Mutations in a minibinder designed against a Streptomyces canus protein

The target is an alcohol dehydrogenase catalytic domain-containing protein from Streptomyces canus.

Target sequence: MSTEHPHTQVWTQDRFGGPEVLVTKERPLPLPGDGEVLLRVRAVGVNASDWLARSGVAPSYGQPPFTLGRDVSGVVAVGAGVSRFRPGNEVFGMIGGGGCAVHVTAPAALTA

Starting binder sequence: MRIKVKVSFGGGPPELLSIVELKDDLSPYETFEVVDKVIKEAEKNLSDEEIKQFIYVVFEFEDD

Predicted structure:
């Protein structure tokens, strides 16, 4: 039995285009840094700027690779070192991207 | 796994548009394809002005 590092799944794109450019990739579970929490994503919001970024018409995420999703809500999975939130808390807010994923790190300053 | 796709028009509350069933994992192609299909279908029946009312799409992830 192999020793497994915890992993998550992300929706990412390596090039601009239609929905076919989005692939699921497995990534190591991200470790929240100082002032961050790890969220298990419950919902992610996208708008015209996101699907225009996917297509490259308005590349607001810059160049691929990137993961869409700047509006997230979810449940805190790891809150070590962050006294404002505990595992199990539900939170939402804006992040810099990466919300189309099973897990994402987010600043602990997120608030409802 | 189910993904509820909701749409908010003109800043209104998100309303359920469709539900996508995912068999094994999160499938971004199928989820975003639903959005693109909805937009393309709307273009057949709605003016550009009406389509501009697509302001916000929410994917809610539900575990089975």
């Amino acid at each position: 039995m192999s020793t497994e590092h915890p992993h998550t799944q992300v929706w990412t794109q390596d090039r601009f285009g239609g929905p076919e450019v989005l692939v699921t990739k497995e990534r190591p579970l991200p470790l929240p840094g100082d002032g961050e929490v790890l969220l298990r994503v419950r919902a992610v919001g996208v708008n015209a700027s996101d699907w225009l970024a996917r297509s490259g018409v308005a590349p607001s995420y810059g160049q691929p690779p990137f993961t869409l999703g700047r509006d997230v809500s979810g449940v805190v999975a790891v809150g070590a070192g962050v006294s404002r939130f505990r595992p199990g808390n539900e939170v939402f807010g804006m992040i810099g991207g990466g919300g189309c994923a099973v897990h994402v790190t987010a600043p602990a300053a997120l608030t409802a | 796994m189910r993904i509820k796709v909701k749409v908010s028009f003109g800043g209104g509350p998100p309303e359920l548009l469709s539900i996508v069933e995912l068999k094994d994992d999160l499938s971004p192609y199928e989820t975003f394809e639903v959005v693109d299909k909805v937009i393309k279908e709307a273009e057949k029946n709605l003016s550009d002005e009406e389509i501009k009312q697509f302001i916000y799409v929410v994917f809610e992830f539900e575990d089975d």

All structures and outcomes described here are model predictions, and none is an experimental measurement.

In the first round, scoring p.Phe61Tyr suggests poorer binding to the target. The mutation adds a hydroxyl to an aromatic ring in the binder's third strand. Neither the starting design nor the variant is placed reliably on the target, so contacts cannot explain the result. The starting design remains the running best.

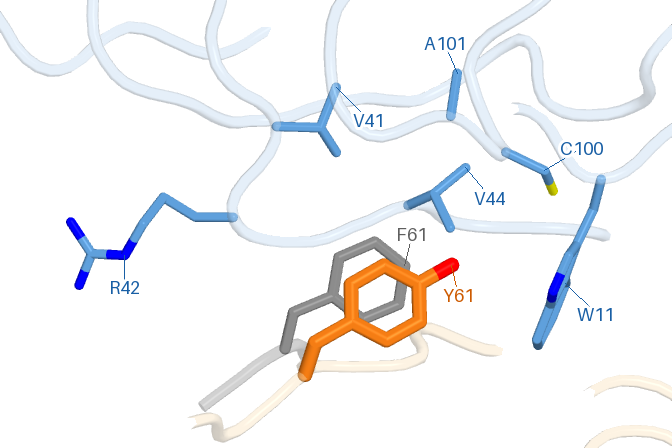
Close-up of p.Phe61Tyr with target Trp11, Val41, Arg42 and Val44, showing the old side chain in gray, the new one in orange and target residues in blue. In every panel, a dashed line is a polar contact in that particular model; some don't hold up in repeat predictions, and the text doesn't count them.

Next to be modeled is p.Phe59His, which appears to impair binding. A smaller, more polar ring replaces a hydrophobic one in the same strand. The binder's position on the target remains uncertain, and the mutation is dropped.

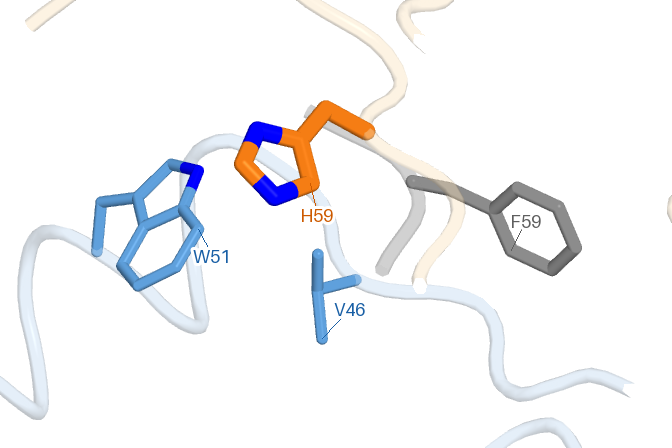
Close-up of p.Phe59His with target Val46 and Trp51, the old binder laid onto the new pose.

The binder with p.Val58Glu is expected to bind about as avidly as the running best. The new glutamate, also in the third strand, rests against target Ala43, whereas the valine has no dependable placement. This contact brings no evident advantage, and Val58 stays.

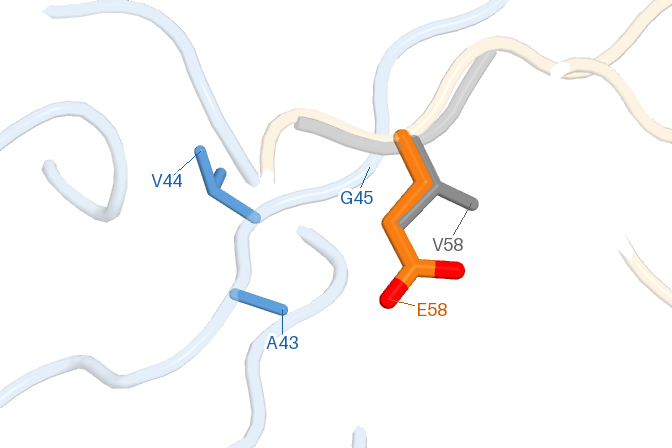
Close-up of p.Val58Glu with target Ala43, Val44 and Gly45.

The computed verdict on p.Ile3Val + p.Ser27Gly is greatly improved binding. The binder now takes up a defined position on the target, yet Val3, in its first strand, only grazes target Trp11, and Gly27, in its first helix, makes no lasting contact. The smaller residues may act indirectly, through how the binder folds or sits, and their contributions cannot be separated. The double mutant becomes the running best.

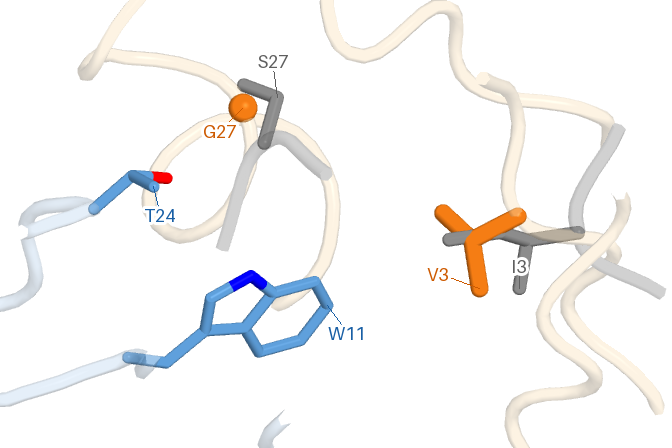
Close-up of p.Ile3Val + p.Ser27Gly with target Trp11 and Thr24.

With p.Phe32Trp, predicted binding comes out stronger than for the running best. In the binder's first helix, Phe32 lies against target Trp11, Pro19, Leu22 and Leu68. Tryptophan keeps these partners and also reaches target Val46, Trp51 and Arg54. Its larger ring system probably fills this mostly hydrophobic site more completely. The mutation is carried forward.

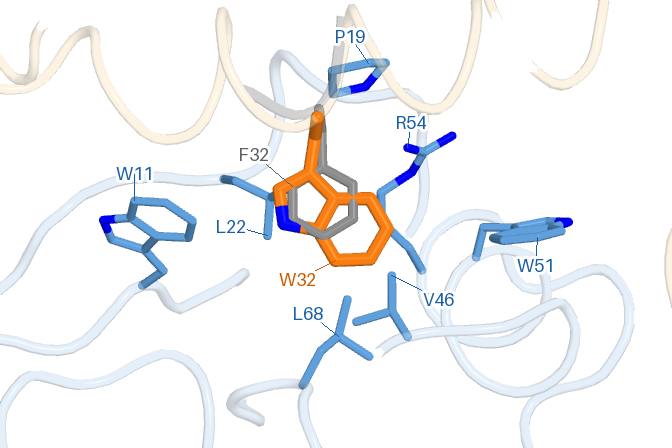
Close-up of p.Phe32Trp with target Trp11, Pro19, Leu22, Val46, Trp51, Arg54 and Leu68.

Scoring p.Asp36Gln + p.Asp63Trp suggests much poorer binding. Binder Asp36, in the first helix, forms a salt bridge with target Arg54, and Asp63, in the terminal loop, forms another with target Arg40. Both bridges disappear. Gln36 still touches target Pro19, while Trp63 lies along target Arg40, Val41 and Arg42 and hydrogen bonds to the Val41 backbone. Elsewhere, binder Trp32 loses target Arg54, and binder Phe59 loses target Cys100. The new contacts apparently cannot make up for the lost charge pairing, although neither mutation is tested alone. Both aspartates stay.

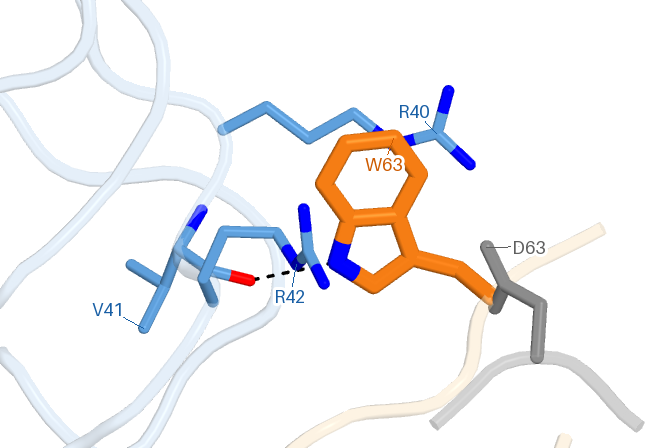
Close-up of p.Asp63Trp with target Arg40, Val41 and Arg42.

The next round models p.Ile55Trp, which appears to impair binding severely. Ile55, in the binder's third strand, rests on target Trp51. Tryptophan adds target Asn47 and Ala48, and binder Asp36 gains a hydrogen bond to Trp51. However, binder Tyr56 loses its contact with target Val46 and its hydrogen bond to target Asp71, and Phe59 again parts from Cys100. The bulky ring probably displaces the strand, so it is not adopted.

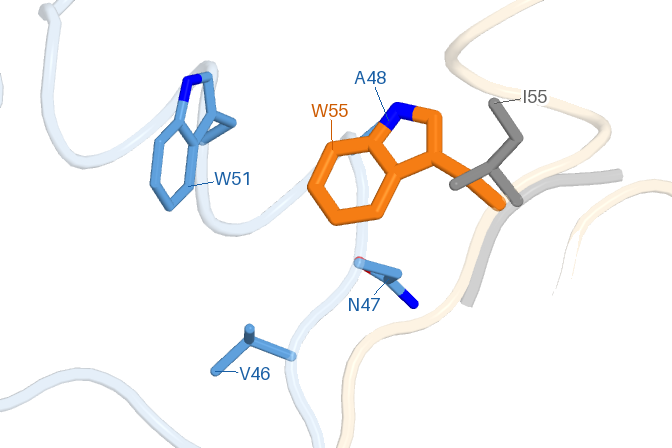
Close-up of p.Ile55Trp with target Val46, Asn47, Ala48 and Trp51.

The binder with p.Ile55Pro is predicted to bind far less avidly than the running best. Proline only brushes target Val46, Asn47 and Trp51, and binder Lys52 loses its contact with target Ala48. Proline restricts the backbone and lacks an amide hydrogen, which may distort the strand. Isoleucine is retained, apparently fitting here better than either ring.

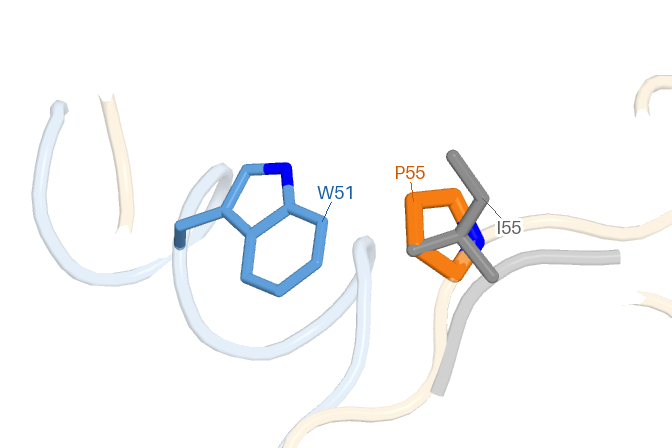
Close-up of p.Ile55Pro with target Trp51.

For p.Ile55Val + p.Phe61Ile, the computed verdict is reduced binding. Val55 maintains the contact with target Trp51. Binder Phe61 lies against target Trp11, Val41 and Val44, but isoleucine reaches only Val41, though the backbone hydrogen bond to target Arg42 survives. Loss of the ring's reach is a plausible cause, but the shorter residue at 55 may also contribute. Neither mutation is kept.

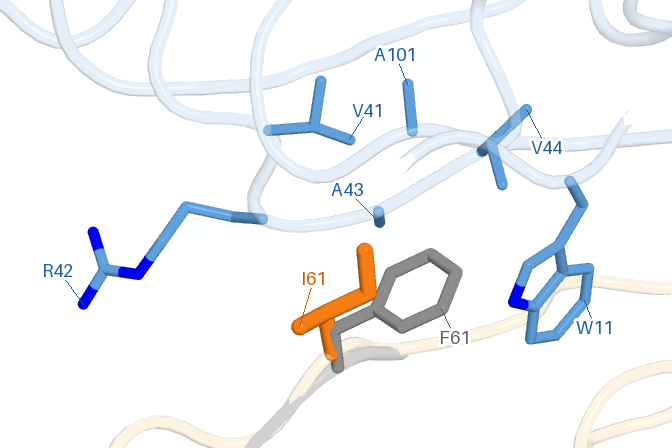
Close-up of p.Phe61Ile with target Trp11, Val41, Arg42 and Val44.

With p.Leu22Val + p.Pro28Lys, modeled binding comes out much weaker than for the running best. Binder Leu22, in a loop, touches target Trp11, and the shorter valine no longer does so consistently. Binder Pro28, in the first helix, sits against target Trp11, Leu22 and Val23, of which lysine retains only Trp11. Binder Phe59 also loses target Cys100. Both mutations reduce hydrophobic contact in one region, which probably explains why the pair is rejected.

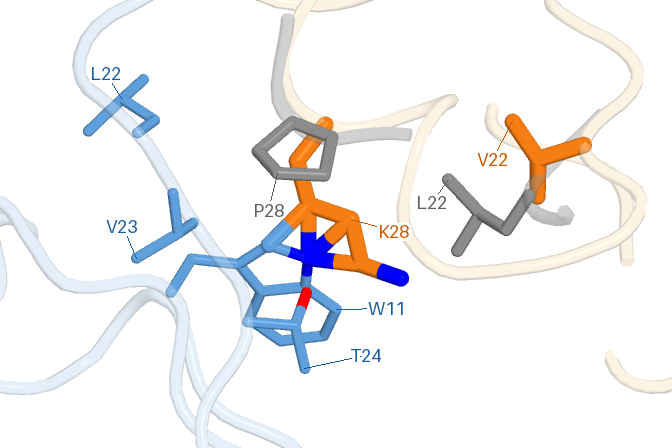
Close-up of p.Leu22Val + p.Pro28Lys with target Trp11, Leu22, Val23 and Thr24.

Scoring p.Pro28Ala suggests essentially unchanged binding. Like proline, alanine touches target Trp11, Leu22 and Val23. A small nonpolar side chain therefore seems sufficient, and the proline ring appears dispensable. With no gain, the running best keeps Pro28.

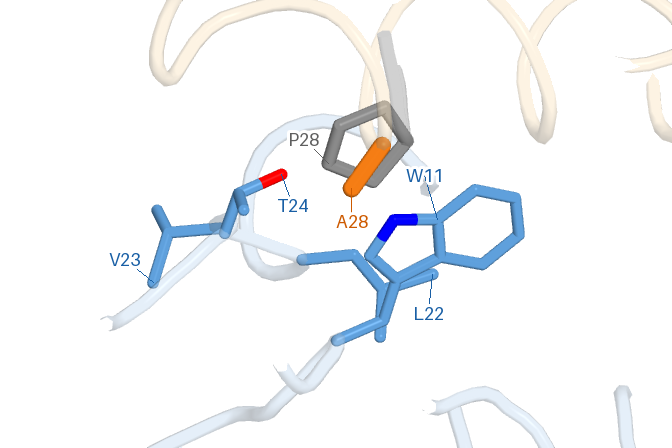
Close-up of p.Pro28Ala with target Trp11, Leu22, Val23 and Thr24.

Modeled together, p.Ile39Ser + p.Ile55Val appear to impair binding greatly. Binder positions 39, in the first helix, and 55 both touch target Trp51 before and after mutation, so a change of partners does not explain the result. Smaller side chains, one of them polar, may cover the indole ring less well. Their separate effects are unknown, and both isoleucines remain.

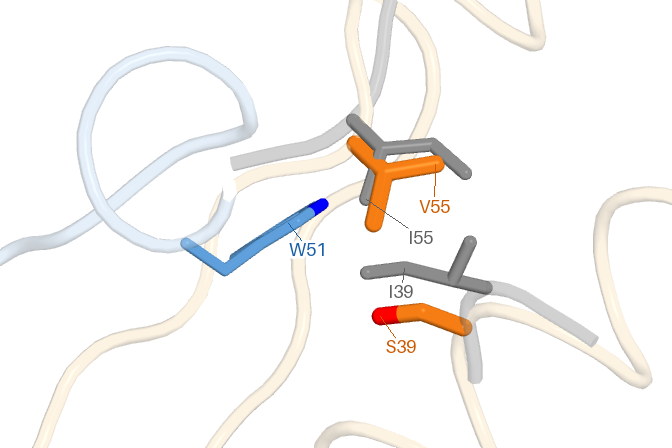
Close-up of p.Ile39Ser + p.Ile55Val with target Trp51.

The binder with p.Leu16Phe + p.Phe61Ile is expected to bind much less avidly than the running best. Position 16, in the binder's second strand, has no persistent target contact with either residue. Ile61 keeps the backbone hydrogen bond to target Arg42 but here loses target Trp11, Val41 and Val44 altogether. This again points to the value of Phe61, although Phe16 could disturb the binder's own fold. The pair is discarded.

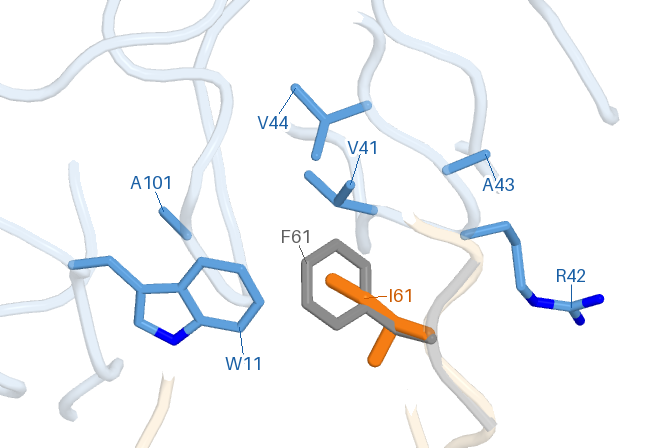
Close-up of p.Phe61Ile with target Trp11, Val41, Arg42 and Val44.

The predicted verdict on p.Pro28Thr is reduced binding. Threonine preserves the contacts with target Trp11, Leu22 and Val23 and adds a hydrogen bond to target Thr24. Binder Asp25 also gains contact with Val23 and a hydrogen bond to the Thr24 backbone. These additions do not account for the decline. Since alanine is tolerated, a branched, polar side chain may simply suit this nonpolar spot less well. Pro28 stays.

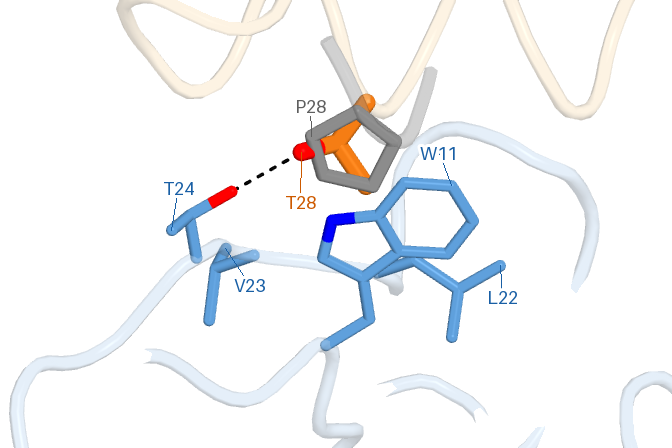
Close-up of p.Pro28Thr with target Trp11, Leu22, Val23 and Thr24.

With p.Val57Met, computed binding comes out far weaker than for the running best. Val57, in the binder's third strand, both rests against target Val46 and hydrogen bonds with it, backbone to backbone. Methionine retains only the hydrogen bond, and binder Pro28 loses target Val23. A long, flexible side chain seems a poor substitute for compact, strand-favoring valine, and it is not kept.

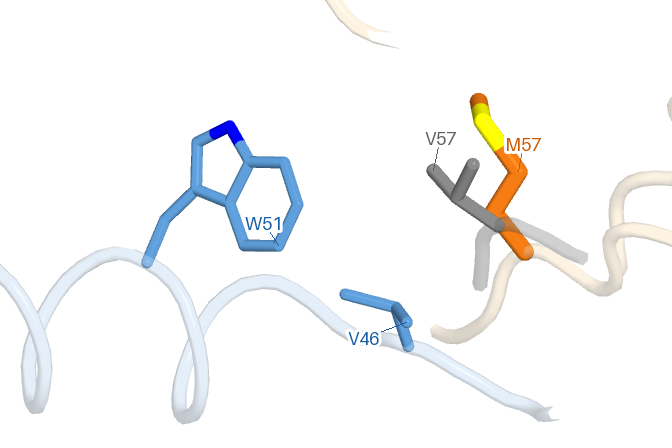
Close-up of p.Val57Met with target Val46 and Trp51.

Scoring p.Leu22Tyr + p.Val35Ile suggests poorer binding. Tyrosine at binder position 22 loses the contact with target Trp11, as valine does. Ile35, in the first helix, touches target Trp51 just as Val35 does. Binder Trp32 also loses target Pro19, and Phe59 loses target Cys100. Either larger residue could be shifting the interface, and neither is carried forward.

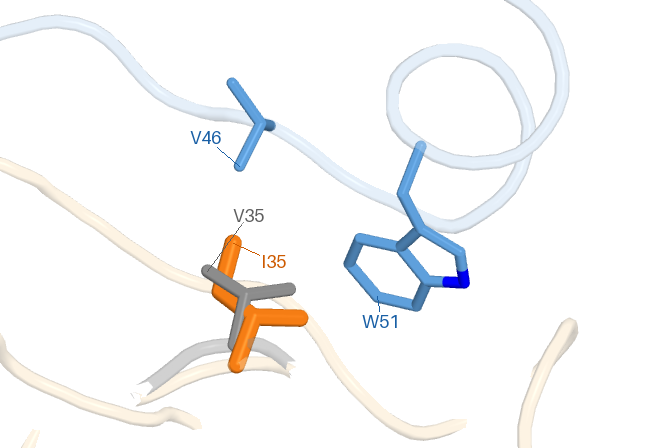
Close-up of p.Val35Ile with target Val46 and Trp51.

What is modeled next is p.Val57Thr, and it appears to impair binding severely. Threonine resembles valine in shape but exchanges a methyl for a hydroxyl. The binder is no longer placed reliably, so no contacts can be compared with those Val57 makes to target Val46. Taken with methionine, this suggests that the position needs both compact shape and nonpolar character. Val57 is retained.

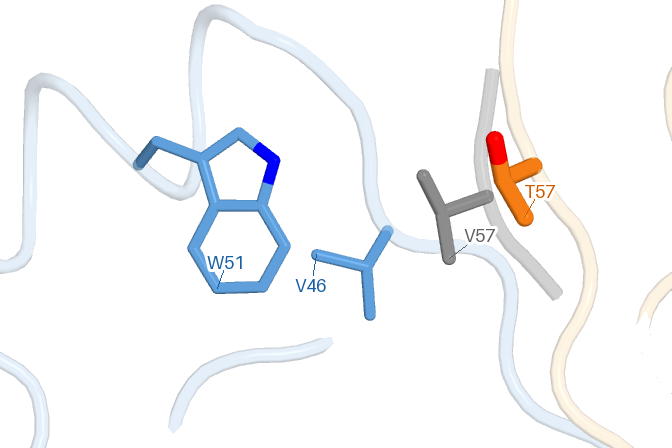
Close-up of p.Val57Thr with target Val46 and Trp51.

The binder with p.Tyr29Val is predicted to bind more avidly than the running best. Both residues, in the binder's first helix, touch target Pro19 and Glu20, so the contacts offer no clear explanation. The smaller side chain may let the helix settle more easily against the target. The mutation is kept.

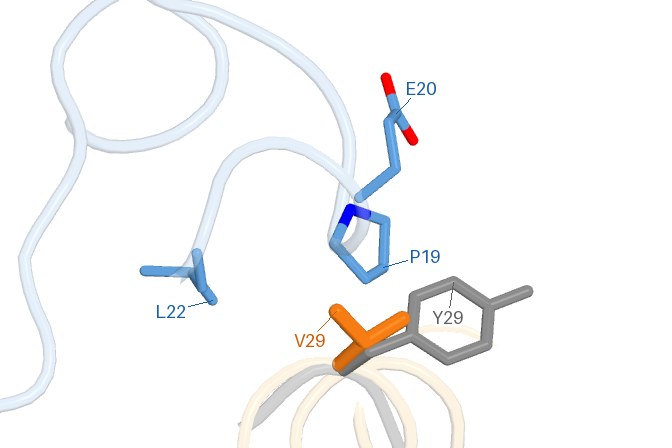
Close-up of p.Tyr29Val with target Pro19, Glu20 and Leu22.

The best design overall carries p.Ile3Val + p.Ser27Gly + p.Tyr29Val + p.Phe32Trp. Its interface is modeled with confidence, and its predicted binding is far better than that of the starting design.

Final binder sequence: MRVKVKVSFGGGPPELLSIVELKDDLGPVETWEVVDKVIKEAEKNLSDEEIKQFIYVVFEFEDD

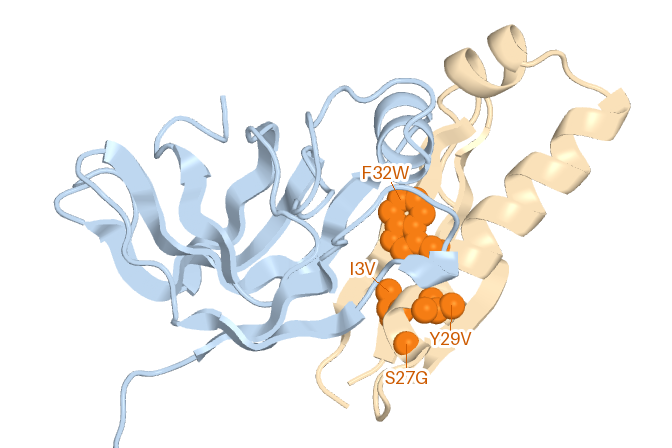
The whole final complex, with the target in pale blue, the binder in pale orange and side chains that differ from the start as orange spheres.

The predictions favor a binder that presents a helix and a strand to this target's hydrophobic surface. On the helix, they favor tryptophan at 32, spanning target Trp11 to Trp51, proline or alanine at 28, and valine over tyrosine at 29. On the strand, binder Val57, Phe59 and Phe61 pair through their backbones with target Val46, Val44 and Arg42, respectively. Here the preference is for valine at 57, isoleucine at 55 and probably phenylalanine at 59 and 61, leaving binder Tyr56 able to hydrogen bond to target Asp71.

On evidence from paired mutations only, the predictions also favor keeping Val3 and Gly27 in the binder, Leu22 against target Trp11, Val35 and Ile39 against target Trp51, and acidic residues at 36 and 63 opposite target Arg54 and Arg40. They disfavor tryptophan or proline at 55, long or polar side chains at 57, and threonine at 28. Extra contacts are no guarantee of better predicted binding, particularly when they cost existing packing or salt bridges.